Interface mutations in a nanobody against an ACB domain-containing protein

The nanobody covered a mostly helical surface of its target, an ACB domain-containing protein from a viral metagenome, where nonpolar side chains lay among glutamines and acidic residues. All structures and effects on binding described here came from computation rather than experiment.

Target sequence: MSTDINVIFNQAANDASKLVGKVNDDALLQVYGLYKQATVGDNNTEKPSFFNFKASKKWEAWDSLKGMSKLLAQGQYIKVIKDLIAKNNL

Starting nanobody sequence: QVQLQESGGGLVQAGGSLRLSCAASGSTVSEATMTWYRQAPGKQREWVATMFYSGSTNYASSVEGRFTLSRDNAKNTVYLQMNSLKPEDTAVYYCNLLRRGRRYWGQGTQVTVSS

Predicted complex (target, then binder):
Amino acid sequence: MSTDINVIFNQAANDASKLVGKVNDDALLQVYGLYKQATVGDNNTEKPSFFNFKASKKWEAWDSLKGMSKLLAQGQYIKVIKDLIAKNNL
Amino acid sequence: QVQLQESGGGLVQAGGSLRLSCAASGSTVSEATMTWYRQAPGKQREWVATMFYSGSTNYASSVEGRFTLSRDNAKNTVYLQMNSLKPEDTAVYYCNLLRRGRRYWGQGTQVTVSS
Repeated sequence: MSTDINVIFNQAANDASKLVGKVNDDALLQVYGLYKQATVGDNNTEKPSFFNFKASKKWEAWDSLKGMSKLLAQGQYIKVIKDLIAKNNL
Repeated sequence: QVQLQESGGGLVQAGGSLRLSCAASGSTVSEATMTWYRQAPGKQREWVATMFYSGSTNYASSVEGRFTLSRDNAKNTVYLQMNSLKPEDTAVYYCNLLRRGRRYWGQGTQVTVSS
């Protein structure tokens, strides 16, 4: 039988820890934004202070996916994690 | 200093095609996440399609199969090929660039689809 997409997504999320220190910050921000869109959905939070650079960048990565369904975000997250692991021989 | 210039909008009959362009300066499209949004009069802005920097694409269900994203890295430009256009595709189309945690918007280009 086909594996449930939720199981595949959770496996990809567990594998995401392998990326820390191995890929650039833009890749990690993309991973973060897709994770939030896949798990929470649309960003309805207030934009953080401009001076909170890390929080602001994470917020922008998530907010840029507003309107993308949770299902699409799950699929894209799985793809991105697999591609990054493969590209970096992890 | 990042600037986005949309072009290619216009008036087209239903069933027709248009290709929108988004030319960027001050940032590199091949290293950015590029998104098209649209906004019809009296409605909220709607997500249309995203191209991630890897080249992977996702489309809203309302346009899937009819719209195609592509990019030309030498011209630092992304394209939205819009086929089988419908009156409900009438909107101002906005290009958006996300890179290094910052987003930039173009001024938009009008697309009008007549029945």

Residues were numbered sequentially along each chain. In the binder's CDR2, Phe52 lay against target Gln30, Leu34, Leu65, Met68 and Gln76, and Ser56 hydrogen-bonded to Gln76. Framework Trp47 covered target Gly67, Met68 and Leu72, while Tyr37 hydrogen-bonded to the backbone of target Ser64. In CDR3, Leu98, Arg103 and the backbone of Arg100 met acidic target residues.

In trial 1, predicted affinity after mutating binder Leu98 to His stood far below that of the parent, meaning the best design so far. Leucine had rested against target Glu60, whereas the variant could not be placed reliably. A rigid, polar ring may have fitted that space poorly.

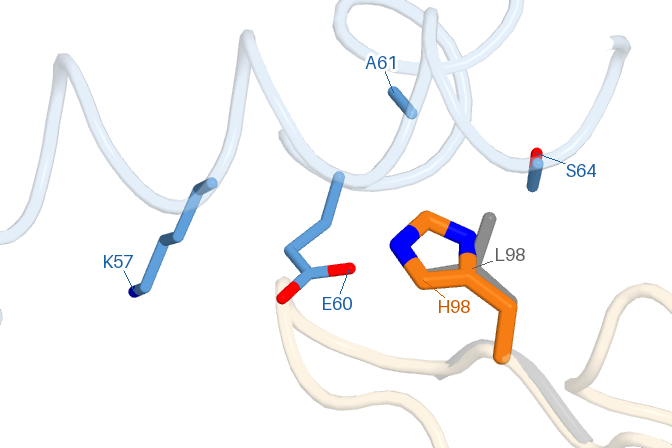
Leu98 to His, overlaid on the parent's pose, with the old side chain gray, the new one orange and target Lys57, Glu60, Ala61 and Ser64 blue. Throughout, dashed lines are the polar contacts of just the one model drawn; a bond that most other predictions lack is treated as absent in the text.

For binder Leu98 to Ile with Arg103 to Gly, in trial 2, the computed verdict was strongly unfavorable. No dependable binding mode emerged. Arg103 had formed salt bridges with target Glu60 and Asp63, which glycine cannot make, although isoleucine's different branching could also have contributed.

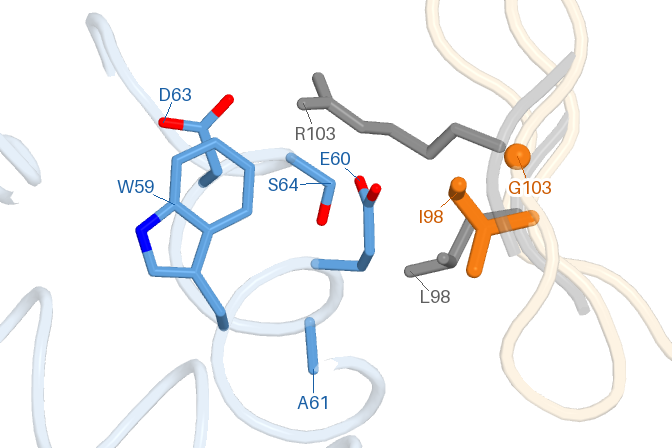
Leu98 to Ile and Arg103 to Gly, overlaid on the parent's pose near target Glu60, Asp63 and Ser64.

With Tyr53 to Phe, in trial 3, the binder was predicted to bind more tightly. The ring kept its contacts with target Ala27 and Gln30 and added Asp26, suggesting that it settled better without the hydroxyl. This variant became the parent.

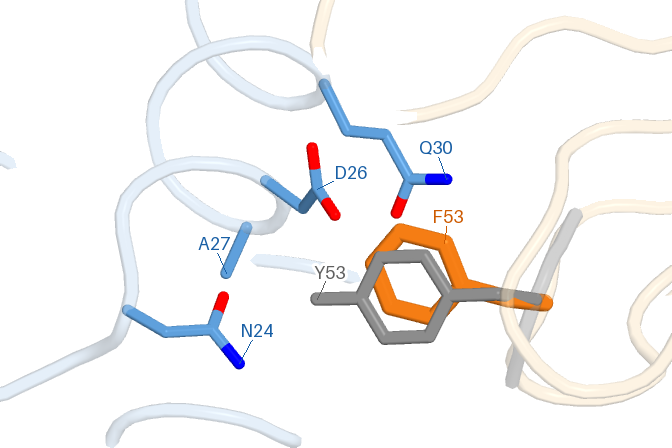
Tyr53 to Phe beside target Asp26, Ala27 and Gln30.

Trial 4 changed binder Asn58 to Leu, and the prediction was, in short, much worse. Asparagine had contacted target Met68, but the variant had no convincing placement. Since leucine is similar in size and usually suits methionine, the polar amide may have mattered.

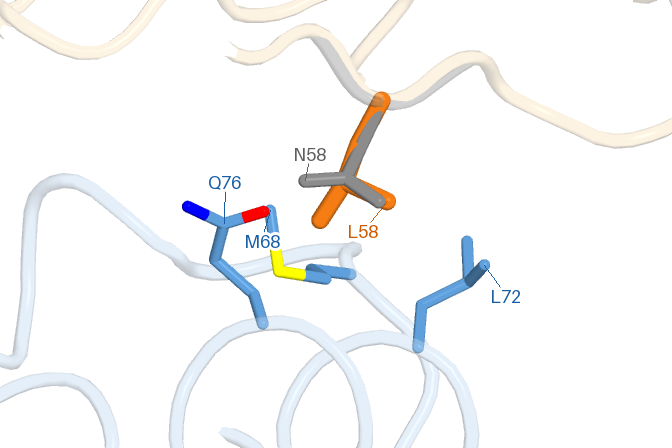
Asn58 to Leu, overlaid on the parent's pose near target Met68, Leu72 and Gln76.

When Leu98 to Glu was present, in trial 5, the binder's modelled hold loosened sharply. Its position on the target became uncertain. The mutation would have put a carboxylate beside target Glu60, plausibly replacing leucine's packing with charge repulsion.

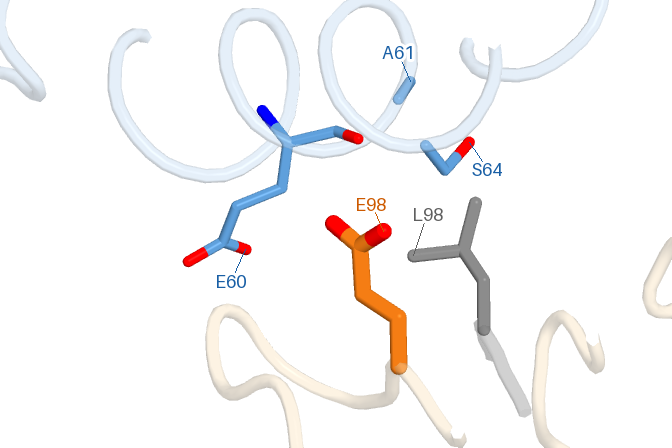
Leu98 to Glu with target Glu60, Ala61 and Ser64.

In trial 6, computed affinity after binder Phe52 to Val and Asn58 to His fell far below the parent's. The complex was poorly defined. Valine was probably too short to replace the ring against target Leu34, Leu65 and Met68, but its effect could not be separated from histidine's.

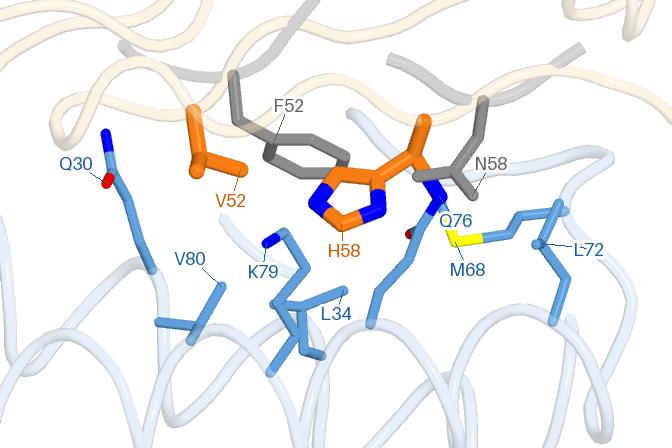
Phe52 to Val and Asn58 to His with target Gln30, Leu34, Met68 and Gln76.

For binder Phe53 to Tyr with Asn58 to Met, in trial 7, the binding prediction was highly unfavorable. No trustworthy contacts could be assigned. Tyr53 had supported a defined interface in the starting design, so the likelier cause was the replacement of the amide beside target Met68.

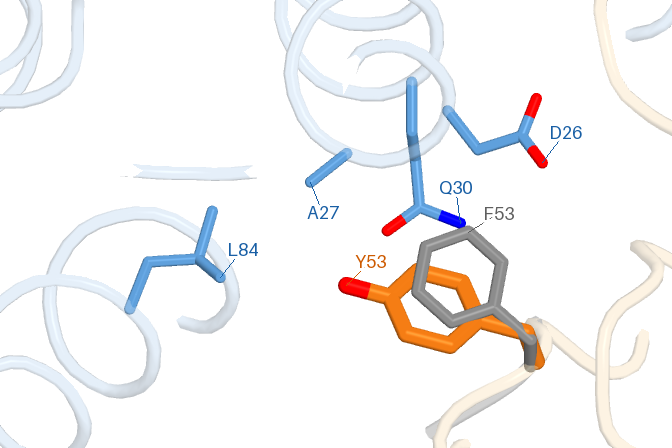
Phe53 to Tyr, overlaid on the parent's pose near target Asp26, Ala27 and Gln30.

With Tyr59 to Val, in trial 8, the binder was expected to bind about as tightly as the parent, which was retained. Both residues only grazed target Leu72, so this CDR2 ring apparently contributed little to the interface.

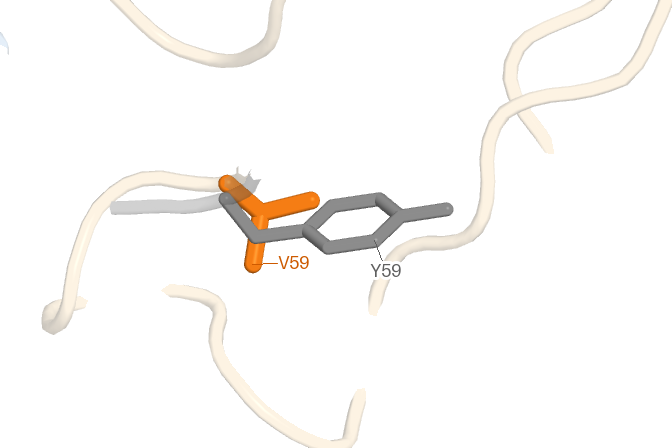
Tyr59 to Val, with no target residue close enough to be drawn.

Trial 9 paired binder Leu98 to Gln with Gly101 to Ser, and predicted binding was far worse. Gly101 in CDR3 had lightly brushed target Asp26, Leu29, Lys57 and Glu60; the variant lacked a credible orientation. Either added polarity at 98 or lost flexibility at 101 could have been responsible.

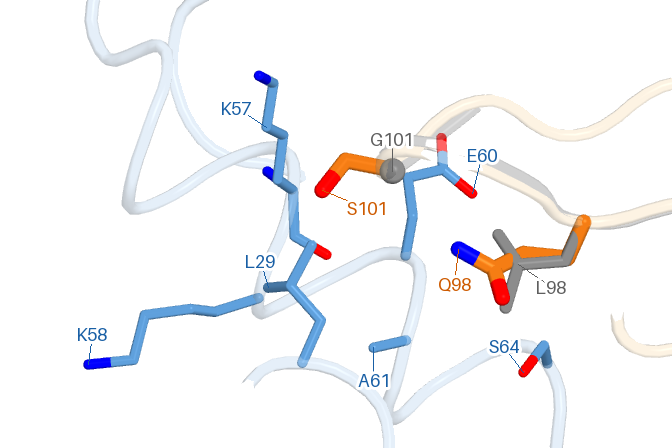
Leu98 to Gln and Gly101 to Ser, overlaid on the parent's pose near target Leu29, Lys57 and Glu60.

Once Leu98 to Met and Gly101 to Gln were introduced, in trial 10, the binder's computed grip weakened greatly. No reliable arrangement was found. Methionine preserved nonpolar character beside target Glu60, but either its shape or the new side chain at 101 may have disturbed the loop.

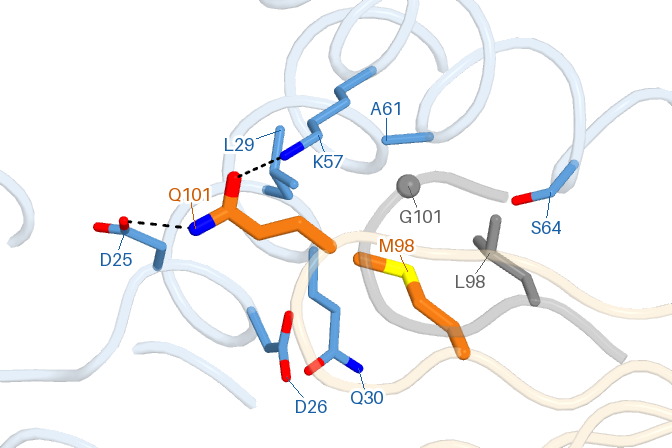
Leu98 to Met and Gly101 to Gln with target Asp26, Leu29, Lys57 and Ala61.

In trial 11, predicted affinity after binder Tyr59 to Phe stood roughly level with the parent's, and the mutation was not kept. Contact with target Leu72 remained marginal, consistent with a position at the edge of the interface.

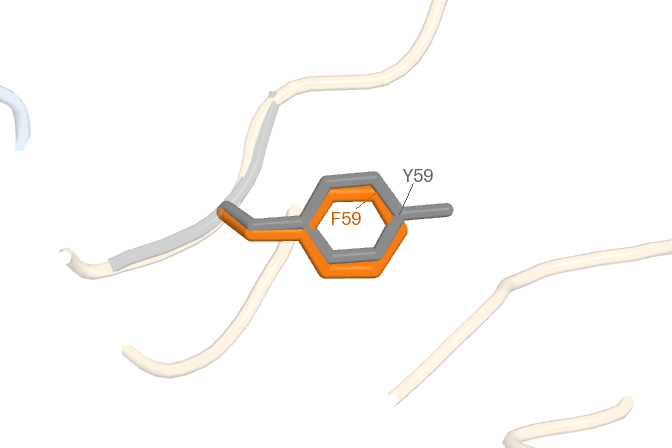
Tyr59 to Phe, with no target residue near enough to be shown.

For binder Leu98 to Phe with Gly101 to Gln, in trial 12, the modelled verdict was very unfavorable. The binding geometry was unresolved. Both mutations added bulk where the parent approached target Glu60, so crowding by either was plausible.

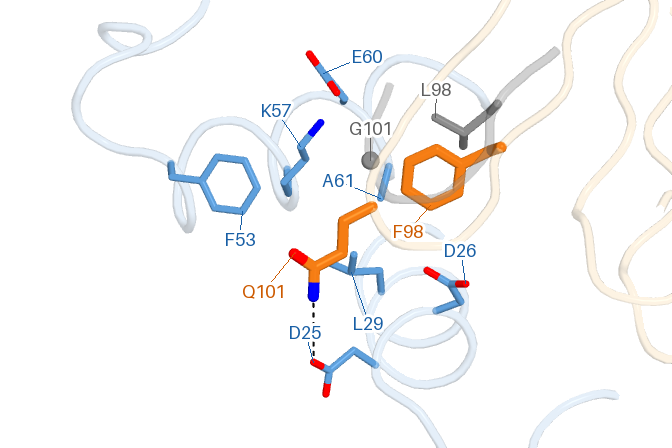
Leu98 to Phe and Gly101 to Gln with target Asp26, Leu29, Lys57 and Glu60.

With Ser56 to Arg and Gly101 to Leu, in trial 13, the binder was predicted to bind much less tightly. Serine had hydrogen-bonded to target Gln76 and touched Lys79, while the variant's contacts were indeterminate. Arginine might have repelled that lysine, or leucine might have strained CDR3.

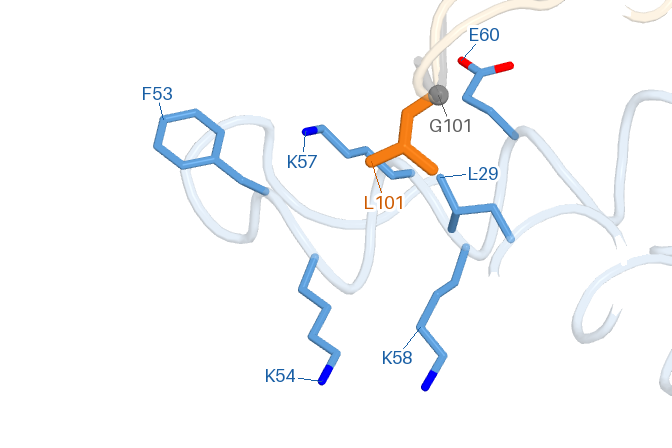
Gly101 to Leu, overlaid on the parent's pose near target Leu29, Lys57 and Glu60.

Trial 14 combined binder Phe53 to Tyr with Gly101 to Ile, and the computed result was much worse. The variant could not be positioned with certainty. Because tyrosine merely restored the starting residue, suspicion fell on the branched isoleucine near target Leu29 and Lys57.

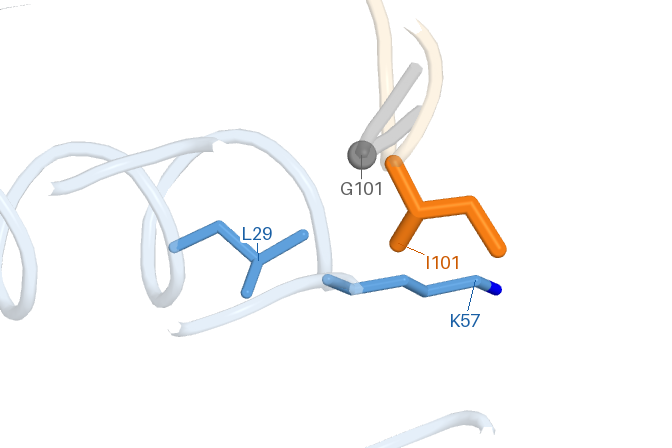
Gly101 to Ile, overlaid on the parent's pose near target Leu29 and Lys57.

When Phe53 to Leu and Asn58 to Gln were present, in trial 15, the binder's predicted hold tightened. Leu53 gave up target Ala27, stayed against Asp26 and Gln30, and hydrogen-bonded to Gln30 through its own backbone. Gln58 kept target Met68 and also contacted and hydrogen-bonded to Gln76, presumably because its extra methylene extended the amide's reach. Neither mutation was tested alone, and both were carried forward.

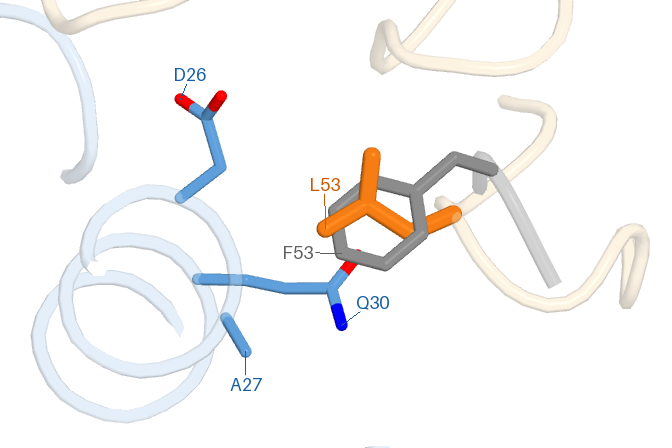
Phe53 to Leu beside target Asp26, Ala27 and Gln30.

In trial 16, modelled affinity after binder Gly101 to Tyr stood far below the new parent's. Tyrosine lay against target Asp25, Leu29 and Lys57 and hydrogen-bonded to Asp25. Meanwhile, target Gln30 lost its hydrogen bond to binder Leu53 and gained one to binder Thr33. The binder may have shifted, but these contacts did not explain so large a decline.

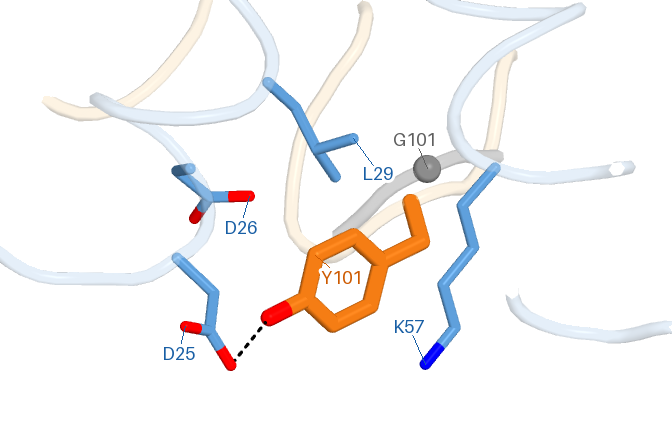
Gly101 to Tyr with target Asp25, Asp26, Leu29 and Lys57.

The best design came from trial 15. It differed from the start by Tyr53 to Leu and Asn58 to Gln, and its predicted binding was far better, with a confidently modelled interface.

Final nanobody sequence: QVQLQESGGGLVQAGGSLRLSCAASGSTVSEATMTWYRQAPGKQREWVATMFLSGSTQYASSVEGRFTLSRDNAKNTVYLQMNSLKPEDTAVYYCNLLRRGRRYWGQGTQVTVSS

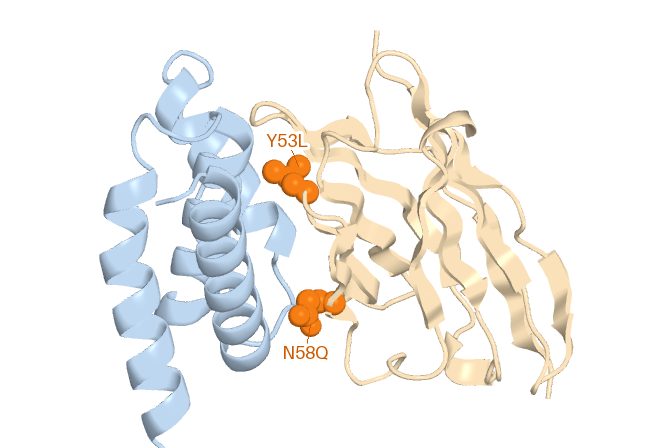
The final complex, with the target pale blue, the binder pale orange and the changed side chains, Leu53 and Gln58, as orange spheres.

Overall, the predictions favored a binder with aromatic Trp47 and Phe52 around target Met68, a nonpolar side chain at 53 beside Gln30, and a small polar Ser56 and the amide of Gln58 reaching Gln76. They also favored retaining Leu98 against target Glu60 and positively charged Arg103 beside Glu60 and Asp63. Hydrogen bonds from binder Tyr37 and the Arg100 backbone completed the interface. Support for individual binder residues varied, since Tyr37, Trp47 and Arg100 were never mutated, and Phe52, Ser56 and Arg103 changed only alongside other residues. Position 59 tolerated both replacements tried. The predictions argued against histidine or glutamate at 98, nonpolar side chains at 58, and replacing Gly101, although only tyrosine was tested there alone.